# Editing an antibody Fv against a replication factor C C-terminal domain-containing protein

The target is a replication factor C C-terminal domain-containing protein from Platyhelminthes.

Target sequence: MVTSENVFKVCDEPHPMLVKQLLDECVKGQLSAAHKILRHLWTLGYSAEDILSILFRVLKNHPMEEYIKLEFLREVGLVHLRVAEGLGTHLQLAGLVARLCKVVLPGSAV

Starting Fv, numbered sequentially along each chain: VH: QVQLQQSDAELVKPGASVKISCKASGYTFTSYEMHWAKQKPEQGLEWIGYIDPGSGGTKYNEKFKGKATLTADKSSSTAYMQLNSLTSEDSAVYFCKRRPIAHWGQGTTLTVSS VL: DIQMTQSPASLSVSVGETVTITCRASENIDDFLAWYQQKQGKSPQLLVYAASFLADGVPSRFSGSGSGTQYSLKINSLQSEDFGSYYCQHYYRLPWTFGGGTRLEIK

Predicted starting complex, target first:
């Protein structure tokens, strides 16, 4: 029997598929598409901490090349630290998305 | 669980003011904007404005500037909306809602009579 | 201000039927759209956000679609508990505005 407790942790977390789409666009290097999804999350009212928490969780299980995943985890962790230190702005998250897209670009900052 | 408990229905005379409360529980009050909306019986919903309870910063729909004043009390986790110079056009149900867009108070019916 | 035009204003349908409600924005809102259900005397409840994502706990018979200026909410195999009013809302930029609503009545 499904109880109301199946929604009892009615979390204000973003739908996981939206976060998966964000990661897919980052893996493709599609900066503009990735930033649009981030704007959705931000304008829905999620805090930087909310977005980073779900991003970590989804990223750990997202299918992608191992070295890309490790670099993404590193970048997300670094931004998460800055947010914990009180730098939780939209600009920090936009910078994160840009750096994730750069991980996959040939011969650049990767 | 997130709950937004609004104050009871009000019956008031034209020209008066009213202050509707919205007490929040189940989350960190200062972390999320509190929005307000108006719904008249035969009409749709109108967005009034929001307050950031952490900073006290507000934004208003131009239609409600001068009519509505939004405040918040961090110590009681309560948001307030004051409506001034009431007329029969202000008779409506007023909702508080927290962002994200999923959490609404139960509504407060305001009746401004003759 | 972005204007949201919602149609139809009311529908009378039987249990088991499929219903489509539409919402047109006066300018591109880029999928920044939510749908709400409101039962008589209750507060609105979120059904869909970002045009097509179902809120937690919403039955899969509901679906949202559309892009740009044209959006739809579809209810497959209508149930008796689905009667009430439905509203779209954009959140593309302030001020946020709602559609005029659709009253769904069960025959």
């Amino acid at each position: 029997m499904v109880t109301s407790e199946n929604v009892f942790k009615v979390c204000d977390e973003p739908h996981p598929m939206l976060v998966k789409q964000l990661l897919d666009e980052c893996v493709k290097g599609q900066l503009s598409a990735a930033h649009k999804i981030l704007r959705h999350l931000w304008t829905l009212g999620y805090s930087a901490e909310d977005i980073l928490s779900i991003l970590f969780r989804v990223l750990k299980n997202h299918p992608m090349e191992e070295y890309i995943k490790l670099e993404f985890l590193r970048e997300v962790g670094l931004v998460h630290l800055r947010v914990a230190e009180g730098l939780g702005t939209h600009l920090q998250l936009a910078g994160l998305v840009a750096r994730l897209c750069k991980v996959v670009l040939p011969g650049s900052a990767v | 669980q997130v709950q937004l408990q609004q104050s009871d229905a009000e019956l008031v005379k034209p020209g008066a003011s009213v202050k509707i409360s919205c007490k929040a529980s189940g989350y960190t009050f200062t972390s999320y904007e509190m929005h307000w909306a108006k719904q008249k019986p035969e009409q749709g919903l109108e967005w009034i404005g929001y307050i950031d309870p952490g900073s006290g910063g507000t934004k208003y729909n131009e239609k409600f500037k001068g009519k509505a004043t939004l405040t918040a009390d961090k110590s009681s986790s309560t948001a307030y909306m004051q409506l001034n110079s009431l007329t029969s056009e202000d008779s409506a149900v007023y909702f508080c809602k927290r962002r994200p867009i999923a959490h609404w108070g139960q509504g407060t019916t305001l009746t401004v009579s003759s | 201000d972005i204007q949201m035009t919602q149609s139809p204003a009311s529908l009378s349908v039987s249990v088991g039927e499929t219903v489509t409600i539409t919402c047109r924005a006066s300018e591109n809102i880029d999928d920044f759209l939510a749908w709400y259900q409101q039962k008589q005397g209750k507060s609105p409840q979120l059904l869909v956000y970002a045009a097509s994502f179902l809120a937690d706990g919403v039955p899969s018979r509901f679906s949202g679609s559309g892009s740009g200026t044209q959006y739809s909410l579809k209810i497959n195999s209508l149930q008796s508990e689905d009667f009430g009013s439905y509203y779209c809302q954009h959140y593309y930029r302030l001020p946020w505005t709602f559609g005029g609503g659709t009253r769904l009545e069960i025959k």

Every structure and effect on binding described here is a computed estimate, not a measurement.

## Round 1: light F32L/Y49L/D56K

The predicted affinity conferred by light F32L/Y49L/D56K falls far below that of the running best, the starting design. Before the edits, light Phe32 in CDR-L1 rests against target Arg39 and His40. Light Tyr49, in the framework, hydrogen-bonds to the backbone of target His15 and contacts Leu44, while light Asp56 in CDR-L2 only grazes target Cys11.

The variant cannot be placed reliably on the target. Leucine may be a poor substitute for these flat rings, and it lacks tyrosine's hydroxyl, but no single edit can be blamed.

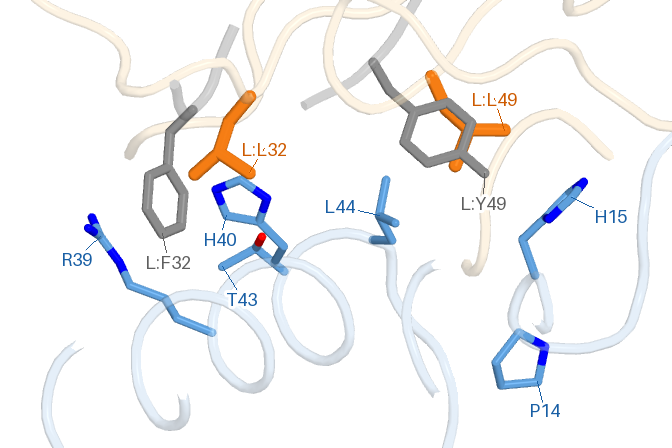
Light F32L/Y49L, with old side chains in gray and new ones in orange, beside target His15, Arg39, His40 and Leu44 in blue. The close-ups each come from a single predicted structure, whose polar contacts are dashed; the text goes by what most predictions agree on, which may be fewer bonds.

## Round 2: light D56I

The computed outcome of light D56I is no real change in binding. Where the aspartate brushes target Cys11, isoleucine brushes Lys9, Cys11 and Glu13. Elsewhere, light Ala50 settles against target His40. Light position 56 seems too peripheral for its negative charge to matter, and the edit is not kept.

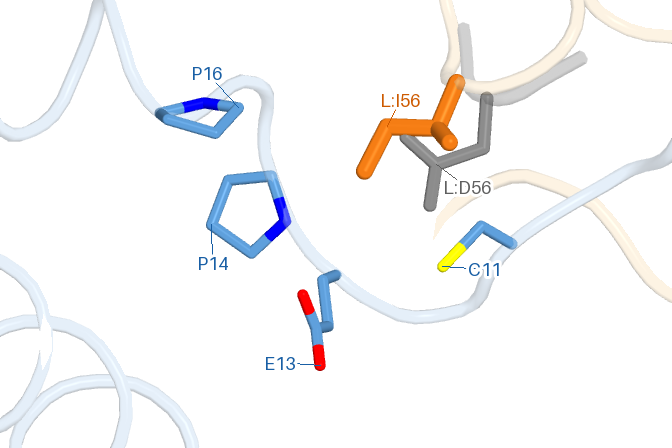
Light D56I near target Cys11 and Glu13, with the old binder laid onto the new pose.

## Round 3: heavy R99T and light Y92G

Against the running best, the variant with heavy R99T and light Y92G loses heavily on predicted affinity. Heavy Arg99 in CDR-H3 hydrogen-bonds to the backbone of target Thr43 and lies over Leu44 and Gly45. Light Tyr92 in CDR-L3 holds target Arg39 through packing and a hydrogen bond from its own backbone.

No dependable pose emerges, and the edits are dropped. Glycine removes the ring and loosens the backbone, which could disturb both interactions with target Arg39, though the threonine may also contribute.

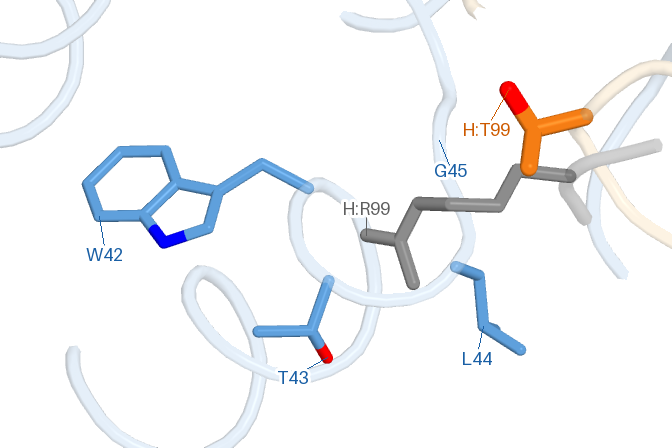
Heavy R99T beside target Trp42, Thr43, Leu44 and Gly45.

## Round 4: heavy P100F/H103I

The heavy P100F/H103I variant is expected to bind about as well as the running best. In CDR-H3, heavy Pro100 contacts target Tyr46, whereas phenylalanine meets Leu44. Heavy His103 hydrogen-bonds to target Asp12, which isoleucine hardly reaches.

Meanwhile, heavy Arg99 gains packing and a hydrogen bond at target Trp42, and light Ala50 meets target His40. The gains plausibly offset the losses, and the starting design stays.

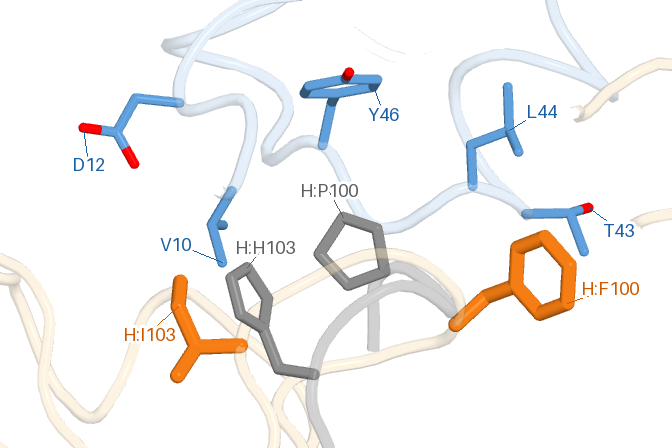
Heavy P100F/H103I with target Asp12, Leu44 and Tyr46.

## Round 5: heavy R99N/I101L

The modelled effect of heavy R99N/I101L on binding is essentially null. Heavy Asn99 keeps the contact with target Gly45 but gives up arginine's hold on Thr43 and Leu44. Heavy Leu101 covers target Leu44 as isoleucine does, a conservative hydrophobic swap, and light Gln37 picks up target Phe8. The arginine's hydrogen bond appears dispensable. Neither edit is carried forward.

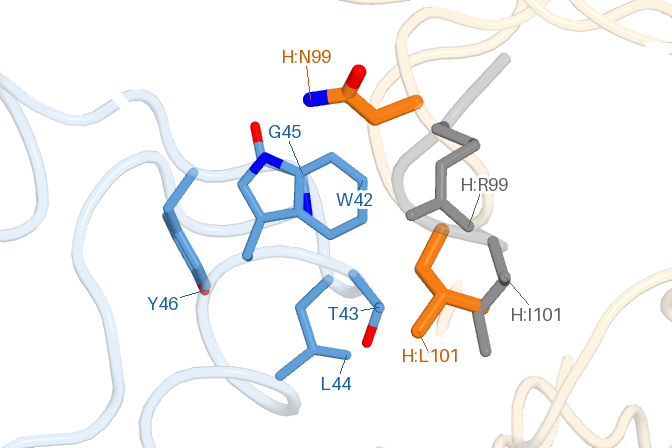
Heavy R99N/I101L along target Thr43, Leu44 and Gly45.

## Round 6: light L54T

With light L54T, binding is predicted to hold about level. Whether leucine or the smaller, polar threonine, this CDR-L2 residue only skims target His15. Contacts appear elsewhere, from heavy Arg99 to the backbone of target Trp42, heavy His103 to target Val10 and light Gln37 to target Phe8. They bring no evident benefit, and the edit is set aside.

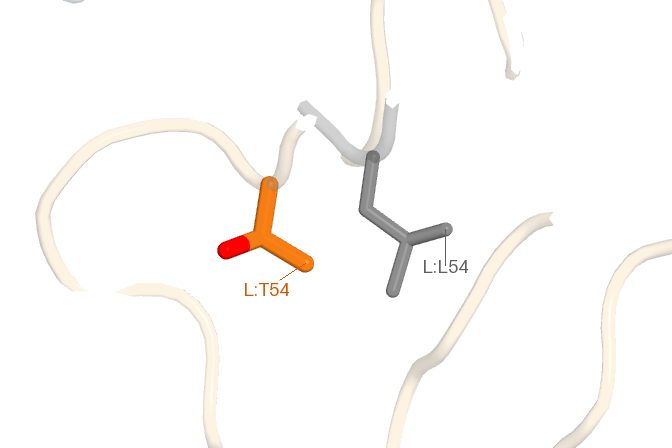
Light L54T, with no target residue close enough to be drawn.

## Round 7: light D31N/A50L

The computed affinity conferred by light D31N/A50L trails that of the running best by a wide margin. Light Asp31 in CDR-L1 sits at the fringe of target Lys36 and His40, and light Ala50 in CDR-L2 just reaches the same histidine.

The variant's placement is uncertain, so explanations are tentative. Leucine may crowd the target helix where alanine fits, or asparagine may forfeit an attraction to target Lys36. Both edits are discarded.

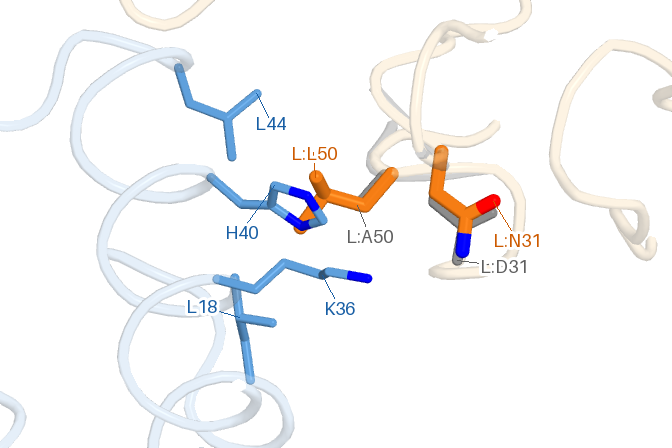
Light D31N/A50L near target Leu18, Lys36, His40 and Leu44.

## Round 8: light F32Y/Y49E

The predicted outcome of light F32Y/Y49E is a large loss of binding. Light Tyr32 adds a hydroxyl to the ring facing target Arg39 and His40. Light Glu49 puts a charge where a ring lies against target His15 and Leu44.

The new contacts cannot be trusted, but burying a carboxylate beside leucine is generally costly. Together with round 1, this suggests that light Tyr49 or Phe32 matters, without separating them. The running best stands.

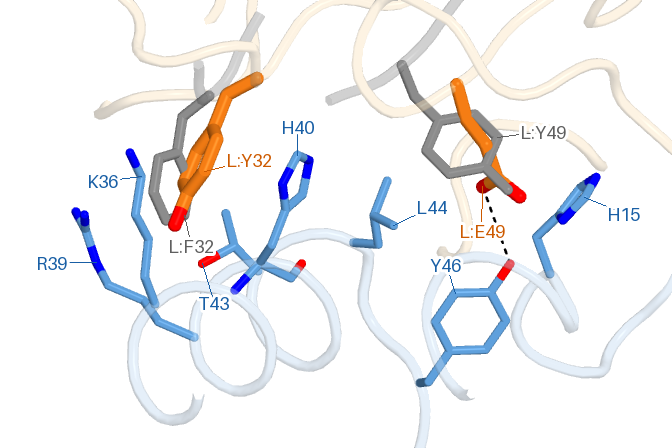
Light F32Y/Y49E with target His15, Arg39, His40 and Leu44.

## Round 9: heavy R99I

Against the running best, the heavy R99I variant roughly ties on modelled affinity. Isoleucine retains the contact with target Gly45 while losing Leu44 and the hydrogen bond to the Thr43 backbone. As a lone edit, it supports the inference from round 5 that this position needs neither arginine's charge nor its reach. It is not adopted.

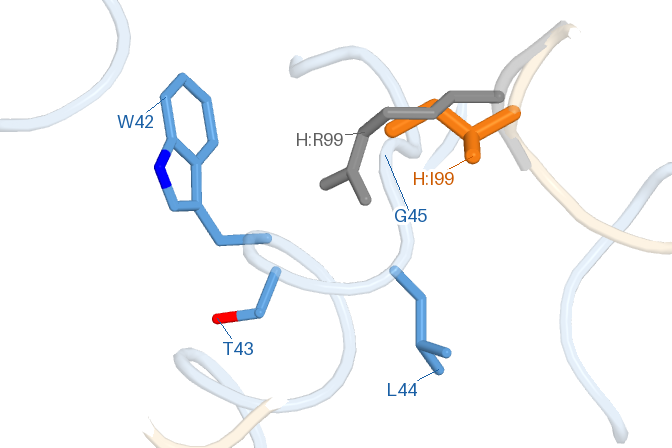
Heavy R99I next to target Thr43, Leu44 and Gly45.

## Round 10: heavy R99L and light F53Y/R93K

The variant with heavy R99L and light F53Y/R93K is expected to bind far less tightly than the running best. Light Phe53 in CDR-L2 nestles against target His15, Met17 and Leu18, while light Arg93 in CDR-L3 has no consistent partner.

The variant finds no convincing pose and is dropped. Since heavy position 99 accepts isoleucine beside target Gly45, suspicion falls on the hydroxyl of light Tyr53, which may be unwelcome on a largely hydrophobic patch. That edit is not isolated, however.

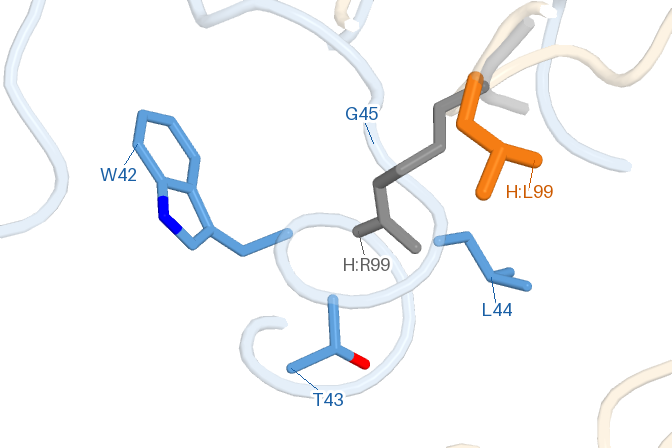
Heavy R99L near target Trp42 through Gly45, with the variant laid onto the earlier design's pose.

## Round 11: heavy R99H/I101L and light F32W

The computed effect of heavy R99H/I101L with light F32W on binding is unfavorable. The heavy edits alter residues lying along target Thr43 to Gly45, and the light edit enlarges the ring against target Arg39 and His40.

Where the new side chains sit is unresolved. Heavy Leu101 is tolerated in round 5, so the histidine or the bulky tryptophan seems a likelier cause. None of the edits is kept.

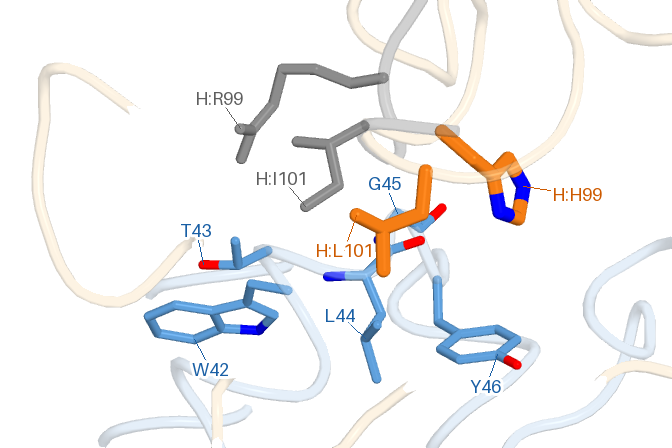
Heavy R99H/I101L along target Trp42 through Tyr46.

## Round 12: heavy R99P and light D56N

With heavy R99P and light D56N, predicted binding improves. Heavy Pro99 rests on target Gly45 without arginine's hydrogen bond to Thr43. Light Asn56 remains peripheral, brushing target Glu13 as well as Cys11.

New packing appears elsewhere: light Ala50 on target His40, light Phe53 on target Gln21 and light Tyr91 on target Thr43. Proline may restrain CDR-H3 in a way that helps the light chain seat, although the credit cannot be divided between the edits. Both enter the new running best.

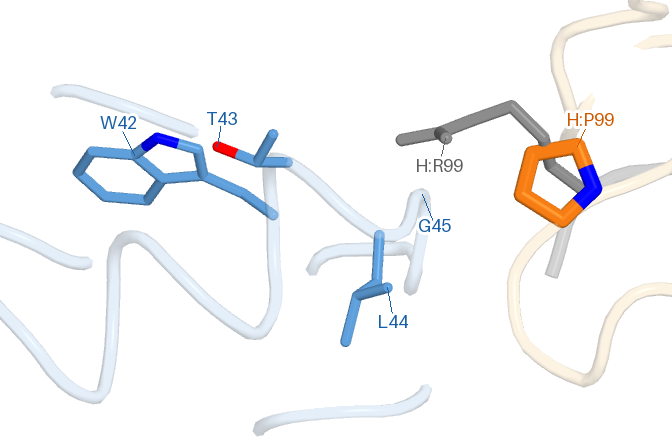
Heavy R99P beside target Thr43, Leu44 and Gly45.

## Round 13: heavy P99H

The modelled affinity conferred by heavy P99H trails that of the running best. Proline contacts only target Gly45, whereas histidine hydrogen-bonds to the backbones of Leu44 and Gly45 and packs from Leu44 to Tyr46. Heavy Tyr32 also gains packing on target Ser47 and Asp50, and light Pro59 on target Val7.

These richer contacts do not explain the loss. Giving up proline's rigidity may carry a cost in this loop. Heavy Pro99 stays.

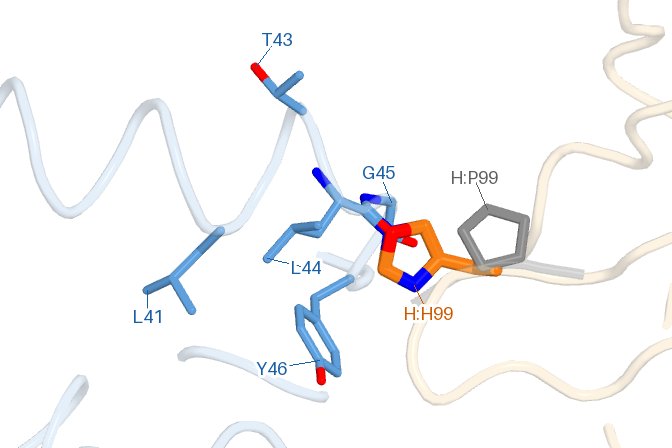
Heavy P99H with target Leu44, Gly45 and Tyr46, the old binder laid onto the new pose.

## Round 14: heavy P100A/I101A/A102L

The predicted outcome of heavy P100A/I101A/A102L is a large gain in binding. In the running best, heavy Pro100 contacts target Asp12 and Leu44 to Tyr46, heavy Ile101 contacts target Asp12, and heavy Ala102 has no stable partner.

With the edits, the pose shifts and the loop pairs with the target backbone to backbone. Heavy Ala100 hydrogen-bonds to target Thr43, and heavy Ala101 and Leu102 to target Leu44. The alanines also pack against their partners, while the leucine covers target Gly45 and Tyr46.

Heavy Arg98 trades its salt bridge with target Asp12 for a hydrogen bond to the Gly45 backbone, and heavy Tyr32 engages target Ser47 and the Ala48 backbone. Light Asp30 and Phe53 lose packing on target Lys36 and Gln21, respectively.

Replacing proline frees a backbone NH, and small side chains probably let the main chains approach, though no edit is tested alone. All three are carried forward.

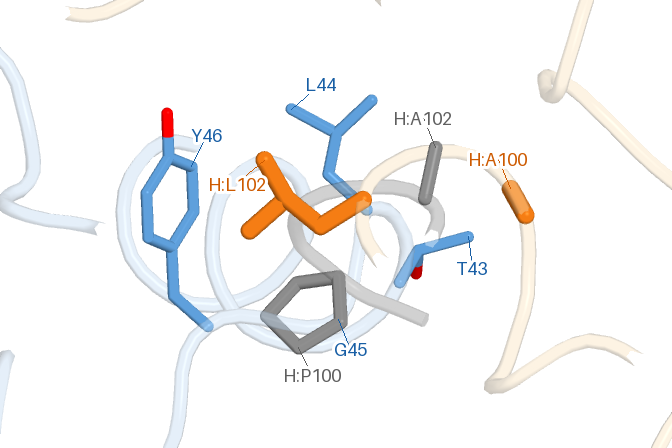
Heavy P100A/A102L along target Thr43 through Tyr46, with the old binder laid onto the new pose.

## Round 15: heavy P99H

Against the running best, the heavy P99H variant wins on predicted affinity. Histidine keeps proline's contact with target Gly45, packs against Trp42 and hydrogen-bonds to the Trp42 backbone. Light Tyr49 gains a hydrogen bond to target Tyr46, while light Asn56 loses one to the backbone of target Phe8.

The same edit is unfavorable in round 13, so its value depends on its neighbors. The remodelled loop presumably points the histidine toward target Trp42 and relies less on proline for its shape. The edit is kept.

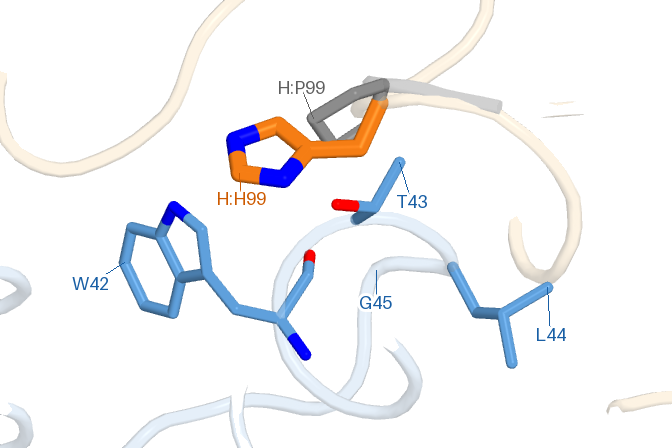
Heavy P99H beside target Trp42, Thr43, Leu44 and Gly45.

## The final design: heavy R99H/P100A/I101A/A102L and light D56N

The round 15 variant is the overall best. Its interface is modelled with confidence, and its predicted binding far exceeds that of the start.

Final sequence: VH: QVQLQQSDAELVKPGASVKISCKASGYTFTSYEMHWAKQKPEQGLEWIGYIDPGSGGTKYNEKFKGKATLTADKSSSTAYMQLNSLTSEDSAVYFCKRHAALHWGQGTTLTVSS VL: DIQMTQSPASLSVSVGETVTITCRASENIDDFLAWYQQKQGKSPQLLVYAASFLANGVPSRFSGSGSGTQYSLKINSLQSEDFGSYYCQHYYRLPWTFGGGTRLEIK

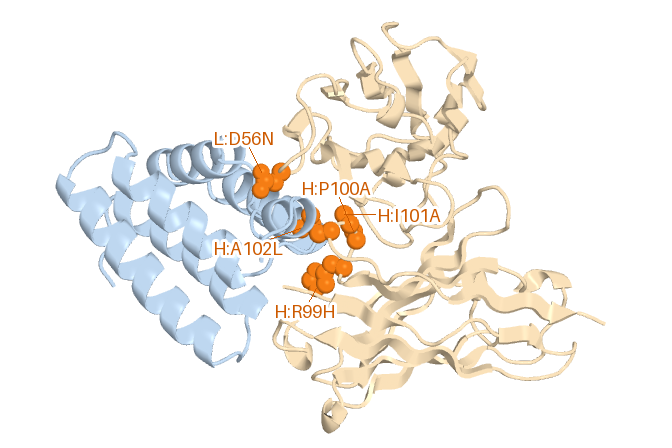
The whole final complex, with the target in pale blue, the binder in pale orange and side chains that differ from the start as orange spheres.

## What this target wants from a binder

The predictions favor a CDR-H3 that hydrogen-bonds to the target backbone from Trp42 to Gly45, where a helix gives way to a loop. Small residues at heavy 100 and 101 suit this site in combination with a hydrophobic leucine at heavy 102, supported by heavy Arg98 and Tyr32. Heavy 99 accepts several side chains, but histidine beats proline only once the neighboring residues change.

On the light chain, the predictions favor keeping the aromatics: Phe32, Tyr91 and Tyr92 against the target helix bearing Arg39 and His40, and light Tyr49 and Phe53 around target His15 and Leu18. Acidic light Asp30 pairs with target Lys36, and small light Ala50 fits against target His40. Light 54 and 56 appear tolerant.

The edits to avoid are those that replace light Phe32, Tyr49, Phe53 or Tyr92, or enlarge light Ala50. Each is tried only alongside other edits, but every such combination lowers predicted binding, even when one aromatic ring replaces another.